Target, a translation elongation factor from Hexamita inflata: MSKLVLSQQWRLCYAGVPQSKDEEAEYRKCFKSIGDFTSVQDFTEKFQFVERPSALPQKTGYCLMKNTILPMYEDEAHDNNGASRVRLTTGSPDQNDILWEKLVVGVLTGLFSHPSFTGIETRKNDRGEFCAVWMIGKQQVQDEGMKMLKEFLGVPEGFALSIQRQK

Starting design, a 65-residue minibinder: SRVEKFVEMLPFLRKRIKTELRKKEYQELIEYALKTWSDSERKELFELAKEKGLYDDVEEVAKEL

Predicted starting complex, target first:
Amino acid sequence: MSKLVLSQQWRLCYAGVPQSKDEEAEYRKCFKSIGDFTSVQDFTEKFQFVERPSALPQKTGYCLMKNTILPMYEDEAHDNNGASRVRLTTGSPDQNDILWEKLVVGVLTGLFSHPSFTGIETRKNDRGEFCAVWMIGKQQVQDEGMKMLKEFLGVPEGFALSIQRQK
Amino acid sequence: SRVEKFVEMLPFLRKRIKTELRKKEYQELIEYALKTWSDSERKELFELAKEKGLYDDVEEVAKEL
Repeated sequence: MSKLVLSQQWRLCYAGVPQSKDEEAEYRKCFKSIGDFTSVQDFTEKFQFVERPSALPQKTGYCLMKNTILPMYEDEAHDNNGASRVRLTTGSPDQNDILWEKLVVGVLTGLFSHPSFTGIETRKNDRGEFCAVWMIGKQQVQDEGMKMLKEFLGVPEGFALSIQRQK
Repeated sequence: SRVEKFVEMLPFLRKRIKTELRKKEYQELIEYALKTWSDSERKELFELAKEKGLYDDVEEVAKEL
């Protein structure tokens, strides 16, 4: 069986509840690798056993990031690289599950690809759940990434999609 | 190719359709590919989908375009 090789390694992590929100080192410890993927087949074989985000405990989540990048401003890939986070919220846990899966498919297949993107995450908090896309680069490069993201996401009928860039 | 990667993920996505909303998102991904890919990529999409038993899924979306 031929492997469909990804353009770079991706890592899927479970994001647990941080033991301390005041320290970078403690926040880094909340990320537990589920696996590194170099092919689509490797990903689909493992991802079928991964629970949908809505089934996760409160304050937990997932991230799917290039190489070993973490969804933190302090990560070496993000630090001093103009990093920003595009927060995506929906109207329900079911809509968030679907959004997460759409983002995953997009980045792995290349339907959604841009040099500014370092990865995606989802997490539950007290006010609900969200997805996010992490970006780096100069403002113009990130604006191109944002345009591509909006075109890929579209405005799905029945979705209460909200998009907010955070820096 | 990106067509091969996308088609490889389609069966995984197909299995997860439990609601009308998920079905719509599945179809929208196919629609996005059909609208933004080249003629040769669209042809490859139909060919690979046929090999995977998914030709009807792609064709159903295409006929609405």

The site was a mostly helical surface of the target, with a nonpolar stretch formed by V40, V105, T109, L111 and F152. Around it lay the target's N-terminal L4 and V5, the exposed F47 and I98, and the charged E101 and K102. The binder met this surface with its first two helices and the loop after them. All structures here were modeled, so every effect on binding should be read as a prediction and not a measurement.

Trial 1 made F6→H in the binder's first helix, where the phenylalanine rested against target T109 and L111. The mutation was predicted to be strongly deleterious. The variant could not be placed on the target with confidence, so there were no new contacts to read. A smaller, more polar ring was probably a poor cover for the leucine and the threonine methyl group. The starting design remained the incumbent, the best design so far.

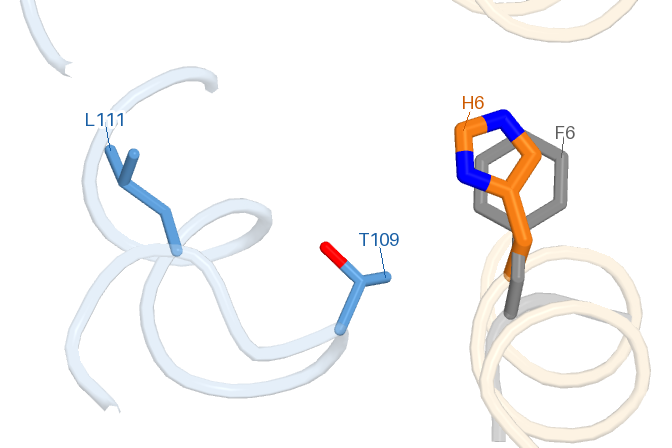
F6→H beside target T109 and L111, with the old side chain in gray, the new one in orange and target residues in blue. Dashes in these pictures mark polar contacts in a single prediction; the text goes by what most predictions agree on, which may be fewer bonds.

Trial 2 tested E25→D in helix 2, shortening a glutamate that touched target I98. The predicted effect was neutral, and the mutation was not kept. Aspartate still reached I98, and one acidic side chain presumably offered that hydrocarbon about as little as the other.

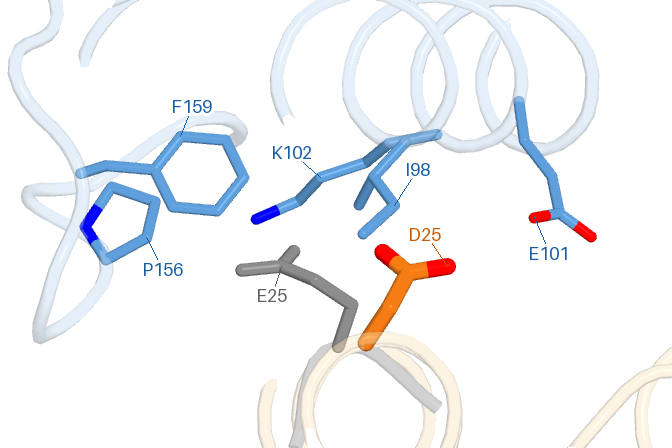
E25→D with target I98, E101, K102, P156 and F159.

Trial 3 changed the same glutamate next to target I98, this time as E25→M. The predicted effect was large and positive, and the variant became the incumbent. Methionine lay along target I98, E101 and K102, while binder K24 lost its salt bridge to target E157. A flexible, uncharged chain could plausibly cover both the isoleucine and the carbon stems of the charged residues, without holding a carboxylate near E101. That apparently outweighed the lost ion pair.

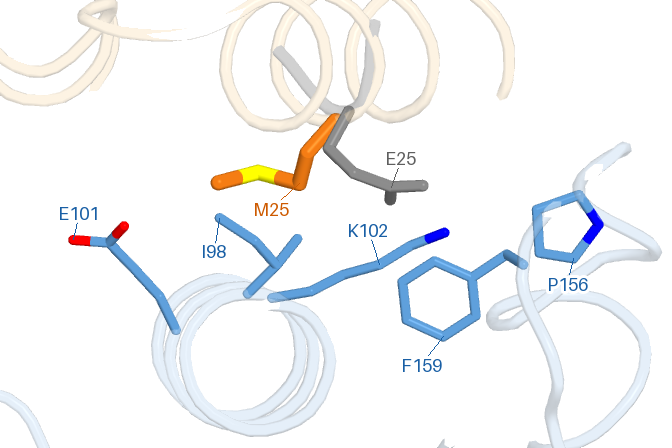
E25→M with target I98, E101, K102, P156 and F159.

Trial 4 combined R16→Y + R22→W. Both arginines formed salt bridges with target E101, and R22 also leaned on target I98. The pair was predicted to be strongly deleterious and was dropped. Y16 touched target R52, and W22 spread over target R52, D97, I98 and E101, but both salt bridges were gone. Aromatic contact seemed a poor substitute for pairing the charge of E101, though the cost could not be divided between the mutations.

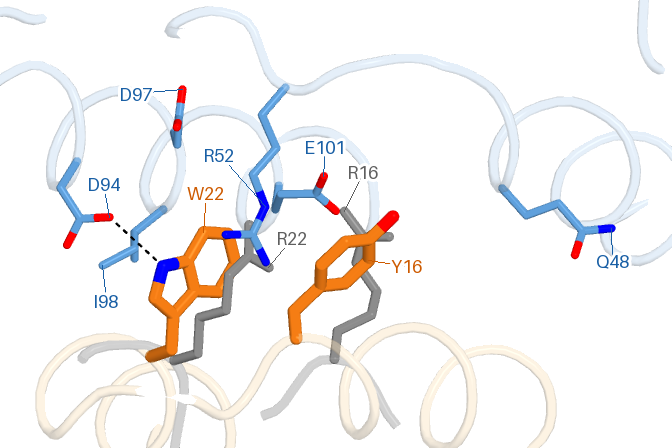
R16→Y + R22→W near target R52, D97, I98 and E101.

Trial 5 introduced L29→N in helix 2, where the leucine sat among target K102, V105 and F152. Its predicted effect was sharply negative, and the incumbent stood. Asparagine only grazed K102. Binder M25 picked up target P156 and F159, but binder E28 lost a salt bridge to K102. The likely problem was a polar amide facing valine and phenylalanine side chains, which could offer it no conventional hydrogen bond.

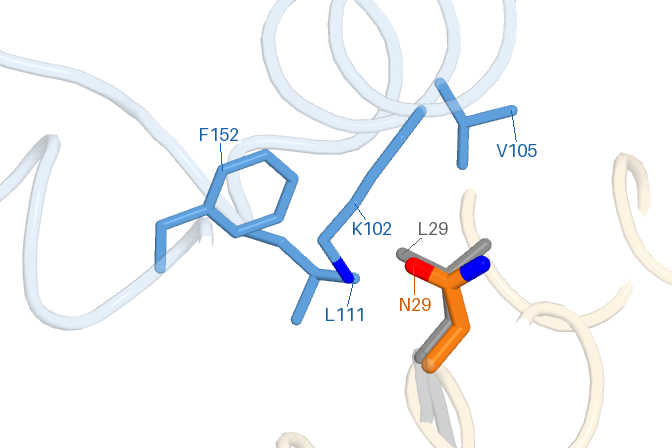
L29→N with target K102, V105, L111 and F152.

Trial 6 applied F6→V + F12→N + R16→N along helix 1. F6 had contacted target T109 and L111, F12 had lain against target F47 and Q48, and R16 had paired with target E101. The set was predicted to be highly deleterious and was discarded. No reliable bound arrangement emerged. Removing both rings and a charge probably took too much from this helix's binding face, but no single mutation could be blamed.

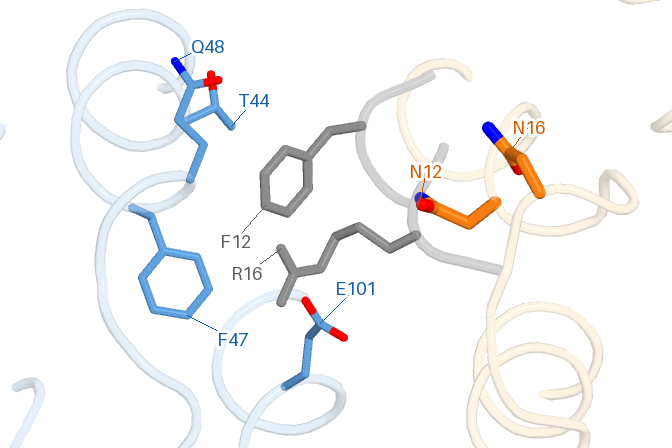
F12→N + R16→N, with the variant superimposed on the earlier design's pose, near target T44, F47, Q48 and E101.

Trial 7 brought together E8→H + F12→Y + L21→A. On the target, E8 had touched L4, V40 and Q41, F12 had touched F47 and Q48, and L21 had touched Q95, I98 and F159. The combination was predicted to be neutral, so the incumbent was unchanged. H8 kept L4 and V40 and formed a hydrogen bond to target T44, while Y12 kept the phenylalanine's partners. A21 only brushed I98, and binder M9 lost target V105. Either each change mattered little or gains and losses canceled.

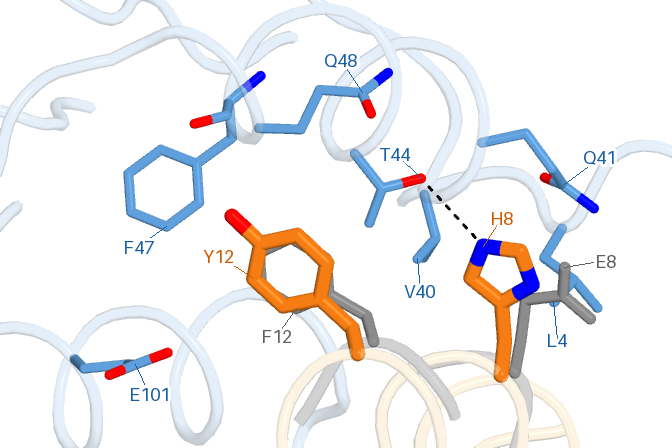
E8→H + F12→Y with target L4, V40, Q41, T44, F47 and Q48.

Trial 8 made E8→Y alone, at the glutamate lying against target L4, V40 and Q41. This was predicted to be beneficial, and Y8 joined M25 in the incumbent. Tyrosine retained those partners and extended to target T44, and binder K5 gained contact with target L4. The broad ring probably covered this uncharged patch more fully than glutamate had.

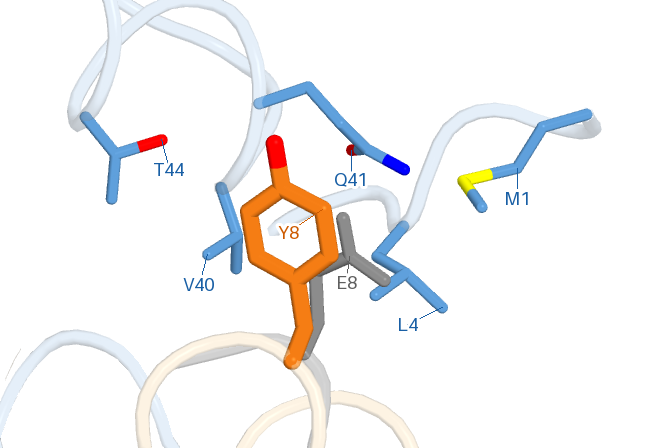
E8→Y with target M1, L4, V40, Q41 and T44.

Trial 9 tested E4→D + K5→R + M9→R. Binder E4 had touched target L4, and K5 had lain across target L4, V40 and T109 while hydrogen bonding to the backbone of target V5. M9 had nestled among target V40, T44, V105, L108 and T109. The predicted effect was strongly negative, and none of the mutations was kept. The modeling gave no trustworthy placement for the binder. Putting a charge into the largely nonpolar pocket around M9 was the most plausible cause, although that mutation was not tested alone.

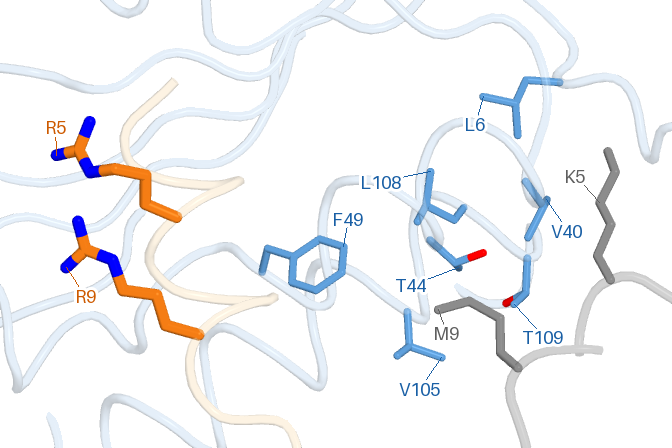
K5→R + M9→R, with the variant overlaid on the earlier design's pose, among target L6, V40, T44, V105, L108 and T109.

Trial 10 made E28→M in helix 2, where the glutamate formed a salt bridge with target K102 and touched target P156. The change was predicted to be strongly deleterious, and E28 stayed. Methionine lay against target G154, V155 and P156, with the link to K102 gone. Binder M25 gained target P156 and F159, while L29 lost target V105. The added contacts apparently could not replace the charge pair, which may also have helped to seat helix 2.

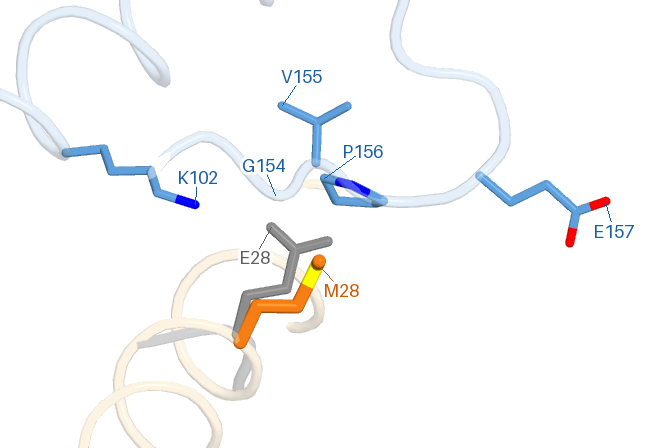
E28→M with target K102, G154, V155, P156 and E157.

Trial 11 paired L21→E + W37→Y. In the incumbent, L21 touched target I98, and W37, in the loop after helix 2, touched target L111. The predicted effect was positive, and both mutations were carried forward. E21 kept I98 and added a hydrogen bond to target Q95. Y37 stayed on L111, which binder A33 now reached as well. The new polar contact, a closer fit around the smaller ring, or both could have supplied the gain.

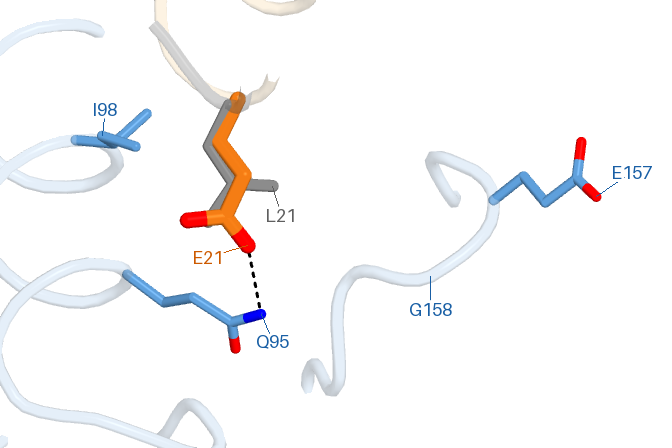
L21→E with target Q95, I98, E157 and G158.

Trial 12 introduced K23→F at a helix 2 position that had no persistent contact with the target. The prediction was essentially unchanged, and the lysine was retained. Phenylalanine found no steady partner either, suggesting that a nonpolar ring had nothing to contribute this far from the target surface.

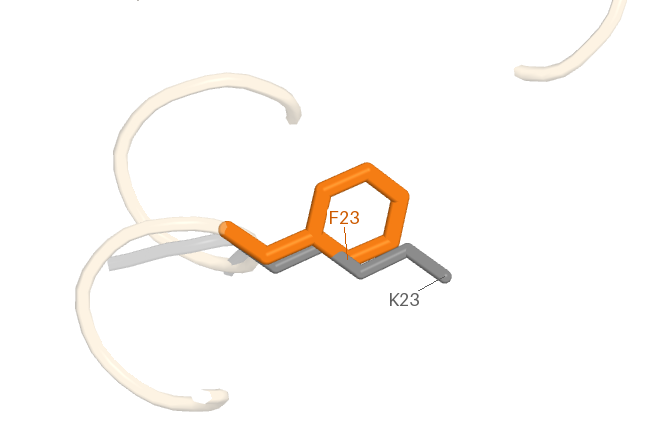
K23→F, with no target residue near enough to be shown.

Trial 13 applied K5→I + P11→V + L13→V in helix 1. K5 had contacted target L4, V40 and T109 and hydrogen bonded to the backbone of target V5. P11 had no lasting target contact, and L13 had rested on target E101 and V105. Together the mutations were predicted to be beneficial, and the variant became the incumbent.

I5 sat against target L6, V40 and T109 without the backbone bond, V11 remained out of contact, and V13 only skimmed the leucine's former partners. Binder Y8 gained a hydrogen bond to target T44, which F12 now touched too. Y8 lost target M1, M9 lost target L108, and L29 lost target K102. Isoleucine may have suited its nonpolar neighbors, and removing a proline may have steadied the helix, but the trial did not separate these effects.

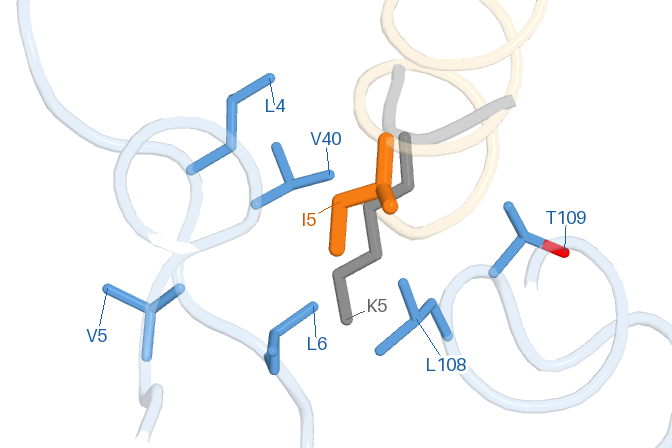
K5→I with target L4, V5, L6, V40, L108 and T109.

Trial 14 tested E28→I, at the glutamate that paired with target K102 and touched target P156. A large negative effect was predicted, and the incumbent stood. Isoleucine contacted both residues but could form no salt bridge. Among other shifts, binder E21 lost its hydrogen bond to target Q95 and R22 lost target I98. With methionine and isoleucine faring alike, the negative charge was probably what mattered at position 28.

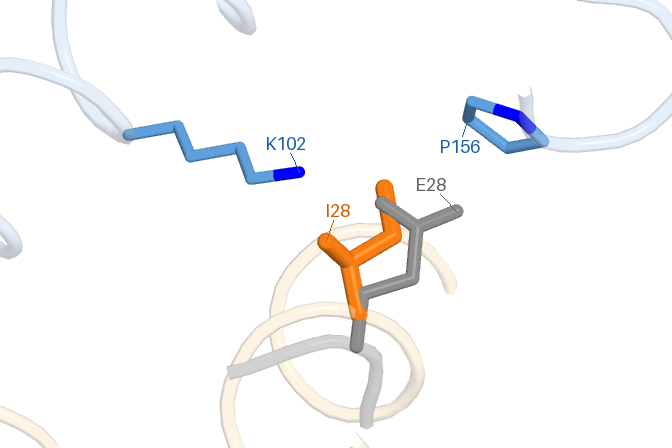
E28→I with target K102 and P156.

Trial 15 made E4→D on its own, shortening the binder glutamate beside target L4. It was predicted to be neutral and was not adopted. Aspartate kept the same contact, so the extra length seemed unimportant. This also pointed to one or both arginines as the source of the loss in trial 9, although the incumbent had changed since then.

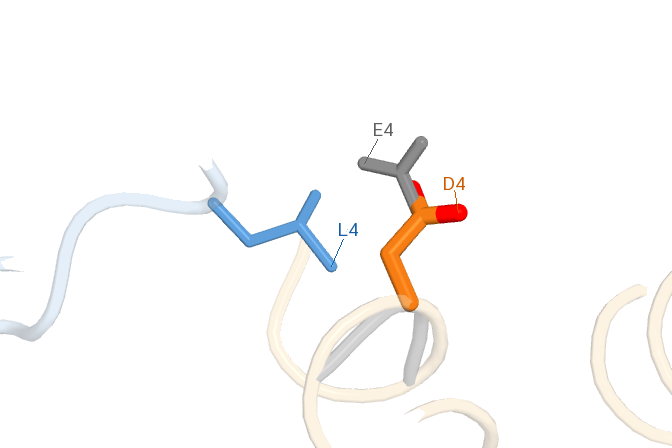
E4→D beside target L4.

Trial 16 introduced F12→M, where the ring lay against target T44, F47 and Q48. The predicted effect was neutral, and F12 stayed. Methionine held T44 and F47 but not Q48. Binder M9 traded T44 for target F43 and L108, and Y8 lost its hydrogen bond to T44. A sizable nonpolar chain appeared able to stand in for the aromatic ring here.

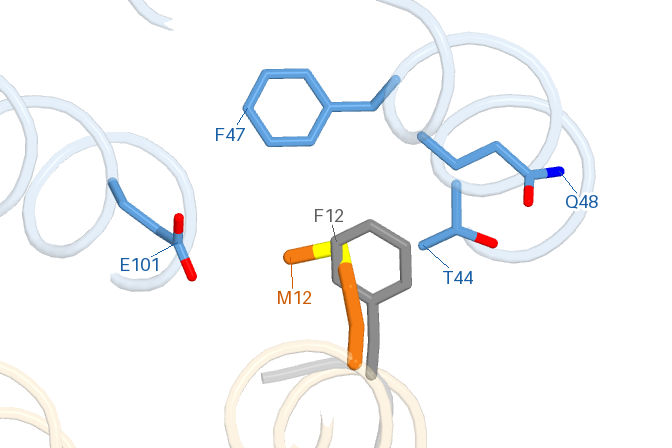
F12→M with target T44, F47, Q48 and E101.

Trial 17 combined L54→I + A62→Y in helix 4, where neither residue made regular contact with the target. The pair was predicted to be neutral and was left out. The new side chains also stayed clear of the interface, which probably explained the lack of effect.

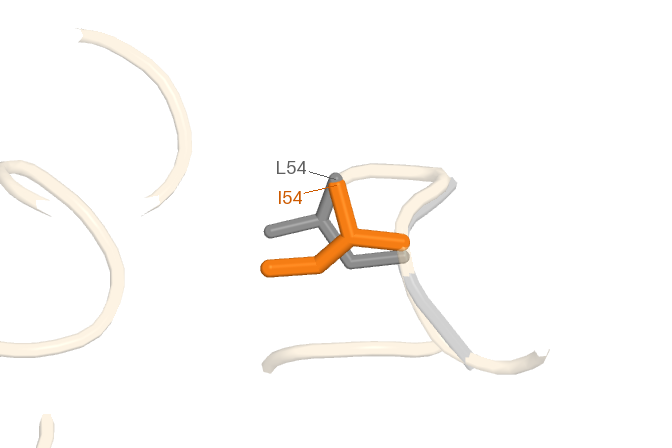
L54→I, with no target residue close enough to appear.

Trial 18 reversed a charge with E21→K, at the glutamate that hydrogen bonded to target Q95 and touched target I98. No clear change was predicted, and E21 was retained. Lysine kept I98 and exchanged the Q95 bond for a salt bridge with target D94. This edge of the site seemed to offer a partner for either charge.

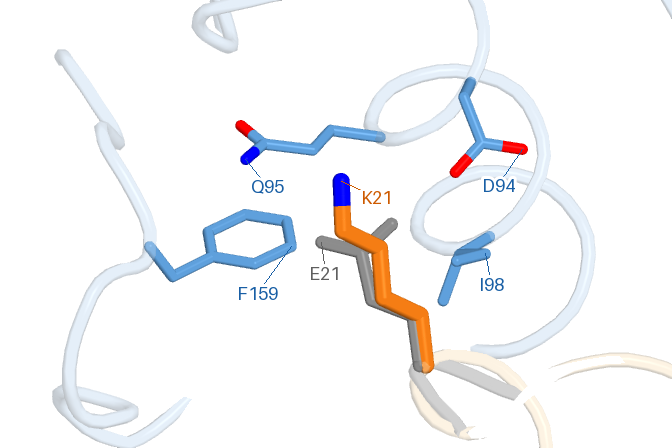
E21→K with target D94, Q95, I98 and F159.

The best design overall was the incumbent from trial 13, carrying K5→I + E8→Y + P11→V + L13→V + L21→E + E25→M + W37→Y. Relative to the start, this set was predicted to be strongly beneficial, and the interface was modeled with confidence.

Final design: SRVEIFVYMLVFVRKRIKTEERKKMYQELIEYALKTYSDSERKELFELAKEKGLYDDVEEVAKEL

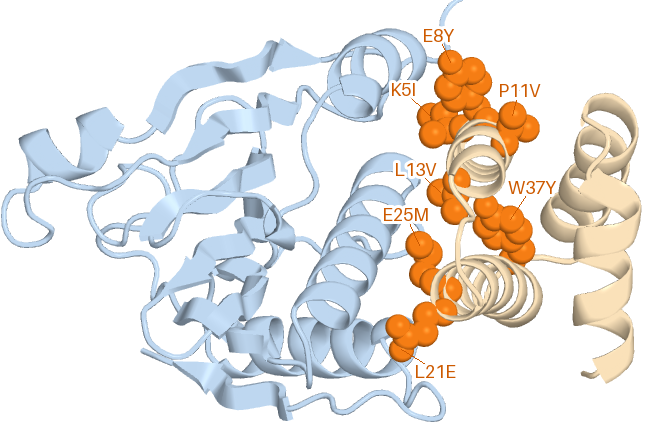
The whole final complex, with the target in pale blue, the binder in pale orange and the side chains that differ from the start as orange spheres.

The predictions favored a binder with a nonpolar face over target V40, V105, T109, L111 and F152, supplied by I5, F6 and M9 on helix 1, L29, Y32 and A33 on helix 2, and Y37 in the loop. The gains traceable to single mutations came from replacing glutamates that had no salt bridge: methionine at binder position 25, along target I98, E101 and K102, and tyrosine at position 8, over target L4, V40, Q41 and T44. Where binder charges paired with target E101 and K102, the predictions favored keeping them: glutamate at 28 opposite K102, and arginines at 16 and 22 opposite E101, though neither arginine was changed alone. Binder position 12 accepted an aromatic ring or methionine, position 21 either charge, and position 4 either acid, while the mutations at 23, 54 and 62 made little difference. The predictions disfavored polar replacements at 6 and 29, probably a charge at 9, and trading the salt bridges to target E101 or K102 for nonpolar contact.